The target is collagen alpha-1(XIV) chain-like, from Euteleosteomorpha.

Target sequence: MLSTEQIRWCLWAPLVLLALVSSFPSKAQGQVPAPRRLRFKVLSPSKLLASWKEPKGDFDSYLFLYNSIPGGQQREIIVSKSDTKVLITDYNPSKDYTVNVIAVSGSEQSRPLQGRHKG

Starting nanobody, numbered sequentially along the chain: QVQLQESGGGLVMTGGSLRLSCAVSGRLSRISFLAWFRQAPGKEREFVSGMYANLPFTYSADSVKDRFTISRDKTKNTVYLQMNSLKPEDTAVYYCAAQEPRRERNLTSPEEFDYWGQGTQVTVSS

This is the structural model for those sequences.
């Protein structure tokens, strides 16, 4: 029961496919697409709005991570995939903020979209 | 129920190193973040270093981030704290702690951690 399908595999492995496989296989797409264009807007002395653009592709939700410097604590907010902003309501204008926005799908994650806001 | 058991504490000279271990058992699927805290005499528990159970992010307090490294062995359900360049101010009881997922949480506040070990003493002498 050998089929002609085995012959086809041998005949169409062109040089281009070898180069693509070695440089960036279409890898089982384990990577989650990253969010884009993180921006900050001070709305009041106690409120900082962080916003971004949704990833290009499929994902389940975001992790929104932030801390303030000096003396800050690391905080985490789970954000629905339908939202692209977070209002930080414990904003202190004398502190600097580091924010990371990460798209999550199952147990996989995107590269973080990182931004810093100076007070 | 989740159980955490620390080990590896002891007496060490300034400049020395120790590796703490935290064995994690029980309902491991309820754990999304694990951390080390420490408490020096007369002080509040303070965050040292933490990591997600299933994501590659780690966080460390500024005072230790260049000297301490958190890691884990998933096959042994064990979390480690490698402590290098120890100083007398690192003297404390070190606690392993674990946190369930929430919509919003403080990853560094001891009040928001659900499970705690009994602690292991680290003493750094001059």
């Amino acid at each position: 029961m050998l089929s002609t399908e085995q012959i086809r595999w041998c005949l169409w492995a062109p040089l281009v496919l070898l180069a693509l496989v070695s440089s960036f296989p279409s890898k089982a797409q384990g990577q989650v697409p990253a969010p884009r264009r993180l921006r900050f807007k001070v709305l009041s002395p106690s409120k900082l709005l962080a916003s971004w653009k949704e990833p290009k592709g499929d994902f389940d939700s975001y992790l929104f991570l932030y801390n303030s410097i000096p003396g800050g604590q690391q905080r985490e907010i789970i954000v629905s995939k339908s939202d692209t902003k977070v209002l930080i309501t414990d904003y202190n204008p004398s502190k600097d903020y580091t924010v990371n926005v990460i798209a999550v799908s199952g147990s996989e994650q995107s590269r973080p979209l990182q931004g810093r806001h100076k007070g | 129920q989740v159980q955490l058991q620390e080990s590896g504490g002891g007496l060490v000279m300034t400049g020395g190193s120790l590796r703490l271990s935290c064995a994690v058992s029980g309902r491991l699927s309820r754990i999304s973040f694990l951390a080390w805290f420490r408490q020096a005499p007369g002080k509040e528990r303070e965050f040292v270093s933490g990591m997600y159970a299933n994501l590659p992010f780690t966080y460390s307090a500024d005072s230790v981030k260049d000297r301490f490294t958190i890691s884990r062995d998933k096959t042994k359900n064990t979390v480690y704290l490698q402590m290098n360049s120890l100083k007398p101010e690192d003297t404390a009881v070190y606690y392993c702690a674990a946190q369930e997922p929430r919509r919003e949480r403080n990853l560094t506040s001891p009040e928001e951690f659900d499970y705690w070990g009994q602690g292991t003493q680290v003493t750094v002498s001059s």

All structures and effects on binding described here come from computation rather than experiment.

The first variant combines L28T and L55S. Binder Leu28, in CDR1, has no lasting contact with the target, while Leu55, in CDR2, rests against target Gln109. In simulations, this variant is predicted to bind more favorably than the starting design, and it becomes the baseline. Thr28 stays out of the interface, and Ser55 adds a hydrogen bond to Gln109. That bond may help, although binder Phe57 loses contact with target Ile102 and Pro112.

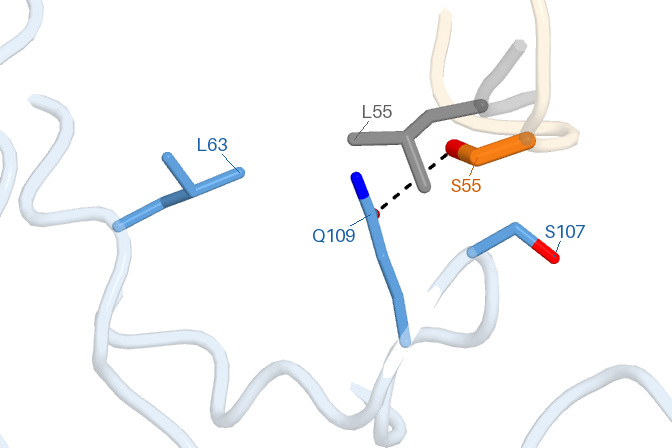
L55S beside target Leu63, Ser107 and Gln109, with the old side chain gray, the new one orange and target residues blue. Each close-up shows one of several predicted models, with close polar atoms joined by dashes; some don't hold up in repeat predictions, and the text doesn't count them.

N106P and S109E alter CDR3, where Asn106 hydrogen-bonds to target Gln73 and binder Ser109 only grazes it. With these substitutions, the binder is predicted to hold the target far less firmly. No reliable binding geometry emerges. Proline cannot donate the hydrogen bond and may distort the loop, though the added charge could also contribute.

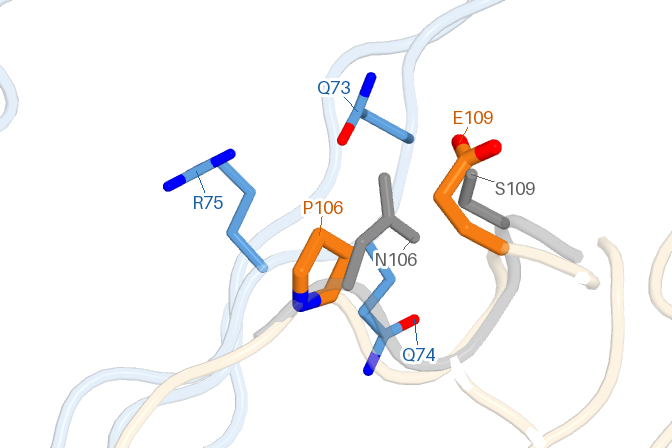
N106P and S109E near target Gln73, Gln74 and Arg75.

R105N and L107P replace CDR3 residues whose backbones hydrogen-bond to those of target Glu76 and Gln74, respectively. Arg105 also forms a salt bridge with Glu76, and Leu107 lies against both target residues. Predicted affinity falls sharply, and the binder's placement becomes uncertain. Asparagine lacks the positive charge and proline the backbone NH, so either could weaken the pairing along this target strand.

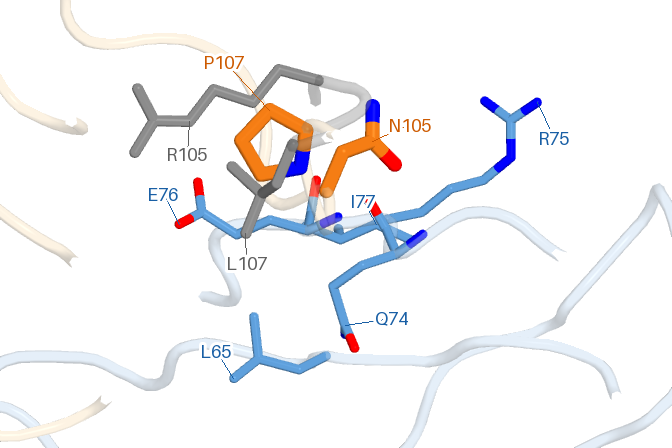
R105N and L107P overlaid on the earlier pose, with target Gln74, Arg75 and Glu76.

S55A and P56R change CDR2, where Ser55 hydrogen-bonds to target Gln109 and Pro56 now has no persistent contact. The variant is predicted to bind more favorably than the baseline and replaces it. Ala55 still touches Gln109, and Arg56 brushes target Arg111. These contacts do not explain the gain, but the serine hydrogen bond appears dispensable.

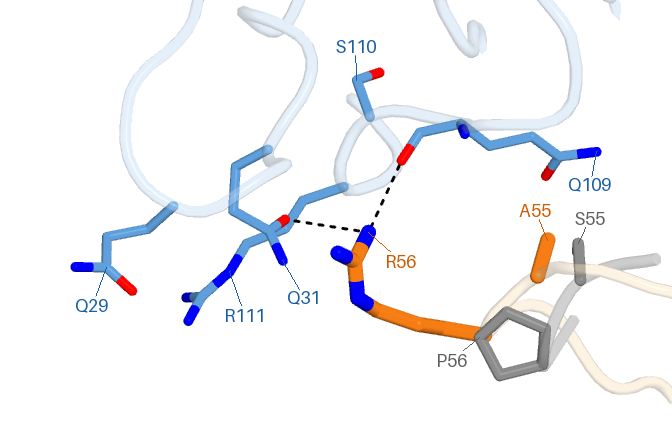
S55A and P56R near target Gln109, Ser110 and Arg111.

Y59F and R105S come next. In the baseline, CDR2 Tyr59 hydrogen-bonds to target Asn67 and leans on Gln74, while Arg105 pairs with target Glu76. The binder's predicted hold is much weaker, with no dependable model of the complex. Removing the tyrosine hydroxyl and the arginine charge probably costs polar contacts in both loops.

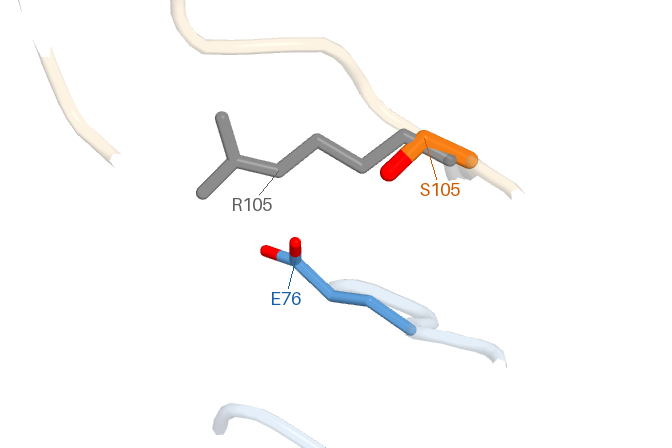
R105S beside target Glu76.

F57M replaces a CDR2 ring lying against target Leu65, Asn100 and Ile102, and L107D replaces the leucine against target Gln74 and Glu76. Predicted affinity drops steeply, and the binding mode is unresolved. Flexible methionine may cover the largely hydrophobic patch less well, and aspartate would bring a negative charge close to Glu76.

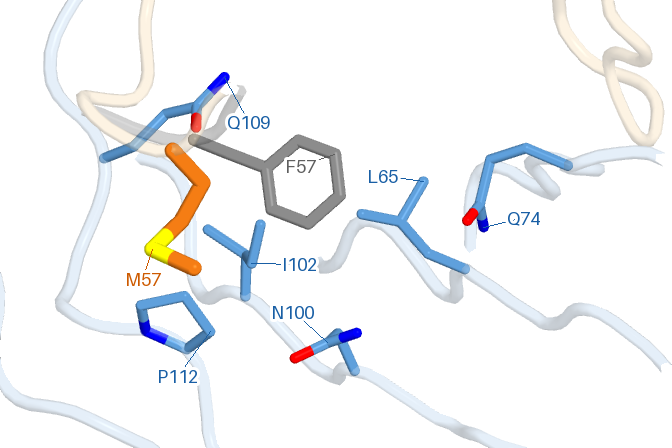
F57M overlaid on the earlier pose, with target Leu65, Asn100 and Ile102.

Y52D and R56K both fall in CDR2. Tyr52 hydrogen-bonds to target Glu76 and touches Leu63, Leu65 and Gln109, whereas Arg56 only skims target Arg111. In simulations, the variant is predicted to bind far less favorably and finds no convincing position. Lysine conserves the charge, so the likelier cause is an aspartate placed among leucines and near Glu76.

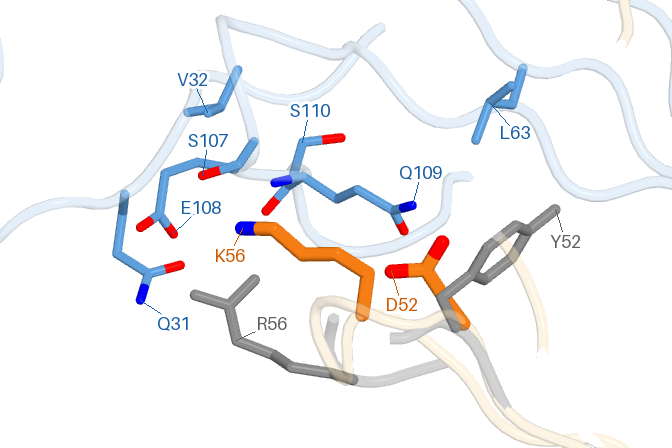
Y52D and R56K overlaid on the earlier pose, with target Leu63, Ser107 and Gln109.

A55L restores the original leucine in place of an alanine touching target Gln109, and N106S shortens the residue hydrogen-bonded to target Gln73. With this pair, the binder is expected to hold the target more firmly, and both substitutions enter the baseline. Leu55 reaches target Val104 as well as Gln109, and Ser106 keeps the hydrogen bond. The binder shifts: its Tyr52 leaves target Leu65, and its Glu104 and Glu112 form salt bridges with target Arg75. The added hydrophobic contact and charge pairs plausibly explain the gain, which cannot be assigned to either substitution alone.

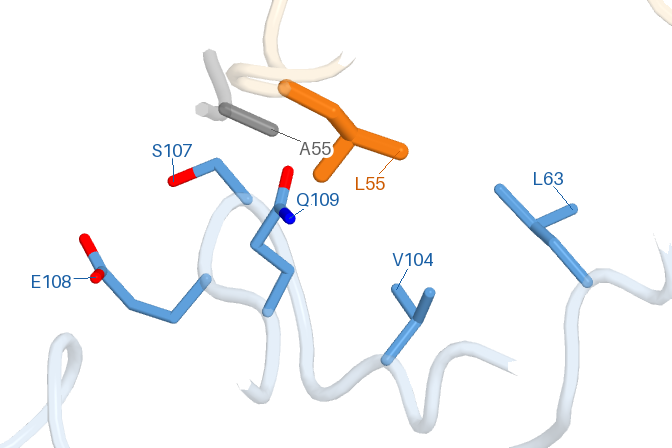
A55L beside target Leu63, Val104 and Gln109.

Y52S removes the ring that contacts target Leu63 and Glu76, and R56F replaces an arginine that now touches target Gln109 and hydrogen-bonds to it through the backbone. Predicted affinity stays about the same, so the baseline is kept. Ser52 makes no lasting contact, but Phe56 preserves both interactions with Gln109. In the shifted complex, binder Phe57 reaches Leu63, perhaps compensating for the tyrosine.

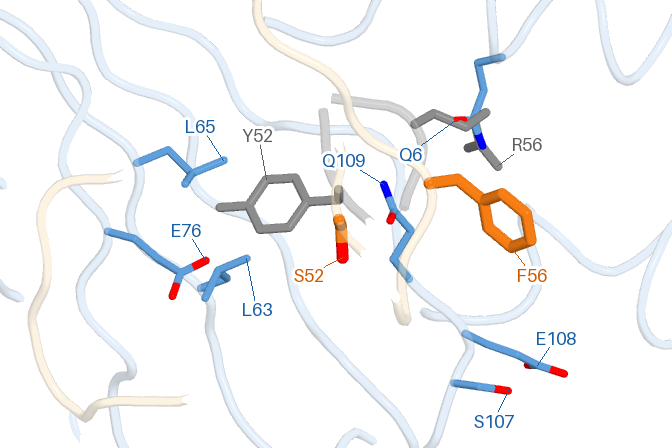
R56F and Y52S near target Leu63, Glu76 and Gln109.

R102P and R105T remove CDR3 arginines, the first lightly touching target Ile78 and the second bridging to target Glu76. The variant's computed binding is far less favorable than the baseline's, and its orientation is uncertain. Every replacement of Arg105 has accompanied a large predicted loss, suggesting that the salt bridge matters. Each came with another substitution, however, here a proline that may strain the loop.

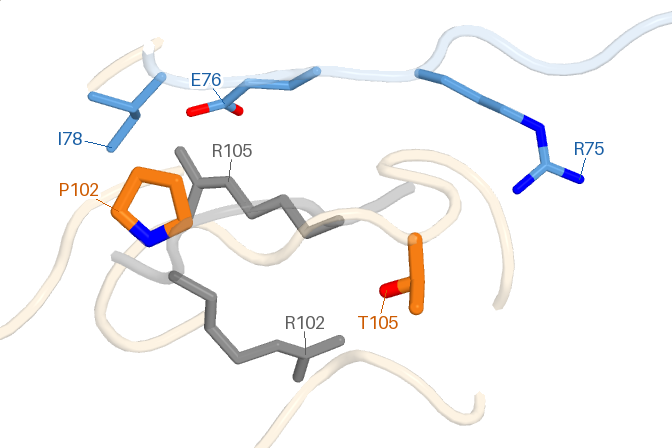
R105T and R102P near target Arg75, Glu76 and Ile78.

L55P and Y59E replace the leucine against target Val104 and Gln109 and the tyrosine against target Asn67 and Gln74. The binder is predicted to hold the target much less firmly, and no trustworthy complex results. Because position 55 accepts both small and large residues, proline's backbone constraint or the exchange of the Tyr59 ring for a charge is the more likely cause.

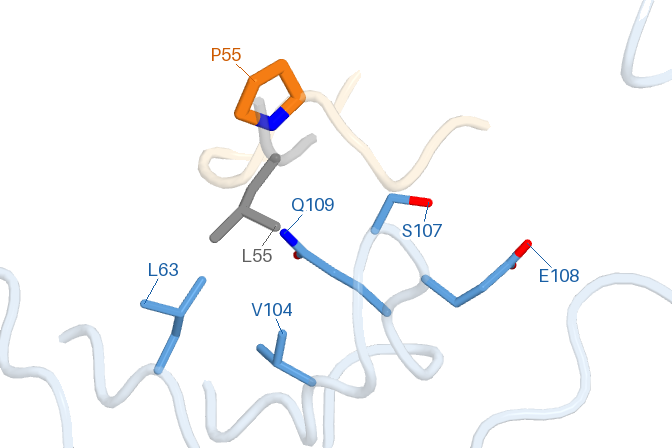
L55P beside target Leu63, Val104 and Gln109.

N54L changes a CDR2 residue that just reaches target Ser107, and R56K changes the arginine beside target Gln109. Predicted affinity is essentially unchanged, and neither is retained. The binder repositions, with Leu54 settling against Ser107 and Lys56 keeping only the backbone hydrogen bond to Gln109. One contact may offset the other. This tolerance of lysine also points to Y52D as the earlier liability.

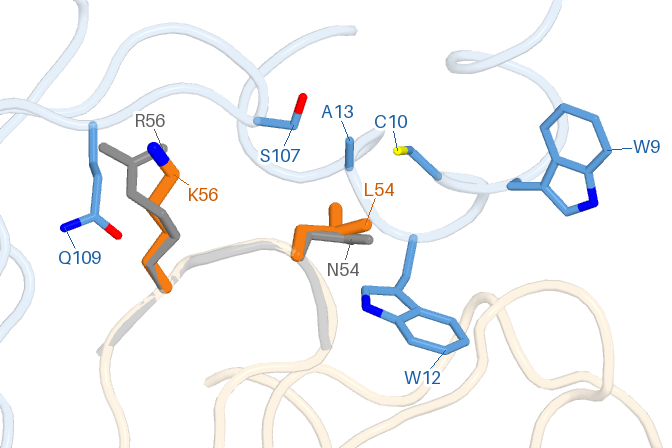
R56K and N54L near target Ser107 and Gln109, with the old binder overlaid on the new pose.

E104W and S106Y put aromatic rings into CDR3. Glu104 forms a salt bridge with target Arg75 and touches Ile77, while Ser106 hydrogen-bonds to target Gln73. In simulations, the variant is predicted to bind far less favorably than the baseline. Trp104 still meets Ile77 and Tyr106 lies against Gln73 and Arg75, but the binder moves. The hydrogen bond and the Arg75 salt bridges, including that from binder Glu112, disappear. Bulk seems a poor substitute for these polar interactions.

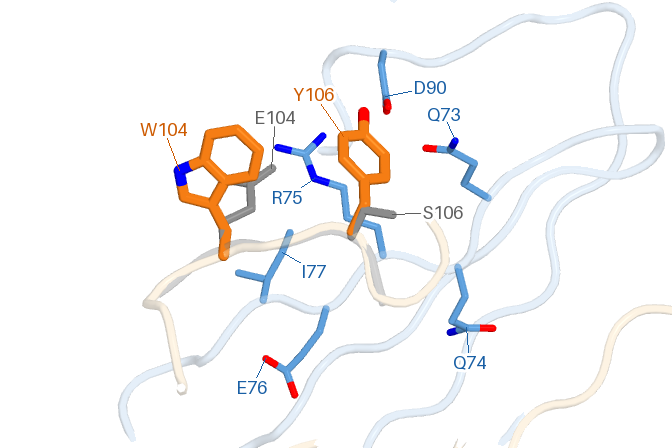
S106Y and E104W near target Gln73, Arg75 and Ile77.

Y52S is paired with Y59P, removing the tyrosine at target Leu63 and Glu76 and the one at target Asn67 and Gln74. The binder's predicted hold is far weaker. Neither new residue maintains a contact, although binder Phe57 meets Gln74 in the altered pose. Since Y52S was tolerated alongside R56F, Y59P is the stronger suspect, though the two losses may compound.

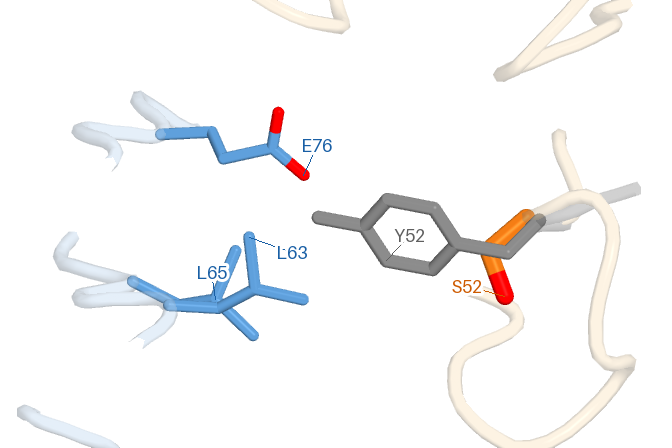
Y52S beside target Leu63, Leu65 and Glu76.

L55F enlarges the residue against target Val104 and Gln109, and R103W replaces a CDR3 arginine whose backbone hydrogen-bonds to that of target Ile78. Predicted affinity remains about level, and the baseline stands. Phe55 additionally reaches target Leu63 and Ser107, and Trp103 keeps the backbone bond. The binder shifts and its Glu112 loses the salt bridge to target Arg75, possibly cancelling the benefit of broader contact.

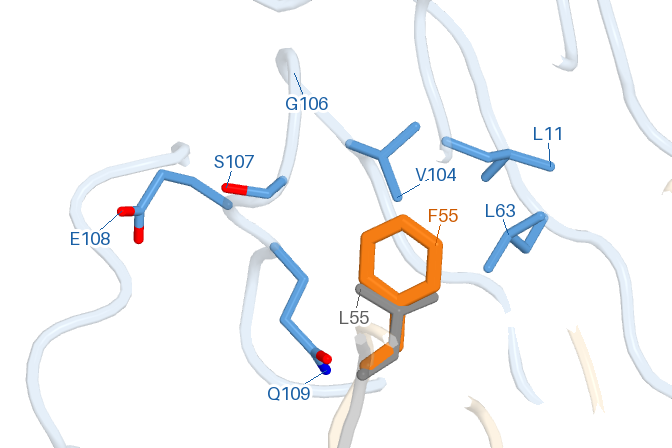
L55F near target Leu63, Val104, Ser107 and Gln109, with the old binder overlaid on the new pose.

The best design overall is the baseline established by A55L and N106S. It differs from the start by L28T, P56R and N106S, has a confidently modelled interface and is predicted to bind far more favorably.

Final sequence: QVQLQESGGGLVMTGGSLRLSCAVSGRTSRISFLAWFRQAPGKEREFVSGMYANLRFTYSADSVKDRFTISRDKTKNTVYLQMNSLKPEDTAVYYCAAQEPRRERSLTSPEEFDYWGQGTQVTVSS

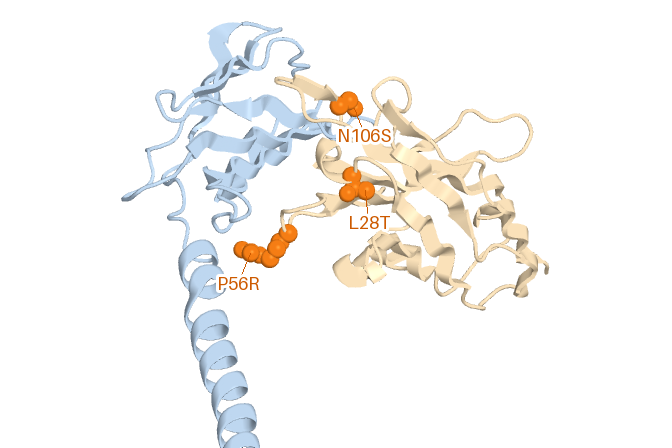
The final complex, with the target pale blue, the binder pale orange and side chains that differ from the start as orange spheres.

The predictions favor a CDR3 that runs along target Gln74 to Ile78, making backbone hydrogen bonds from binder positions 103, 105 and 107, supported by Thr108 at Gln74. Its preferred side chains complement the target: arginine at 105 for Glu76, glutamates at 104 and 112 for Arg75, a small polar residue at 106 for Gln73, and leucine at 107. In CDR2, they favor Tyr59 for its hydrogen bond to target Asn67, Phe57 over target Leu65 and Ile102, and leucine or phenylalanine at 55 against target Val104. Binder Tyr52 bonds to target Glu76 but may be replaceable, and positions 56 and 103, which bond through the backbone, accept varied side chains.

Because substitutions were made in pairs, these preferences are inferences. The predictions disfavor prolines in the contacting stretch of CDR3 or at 55 and 59, acidic residues at 52, 59 or 107, bulky rings at 104 and 106 together, and loss of Arg105.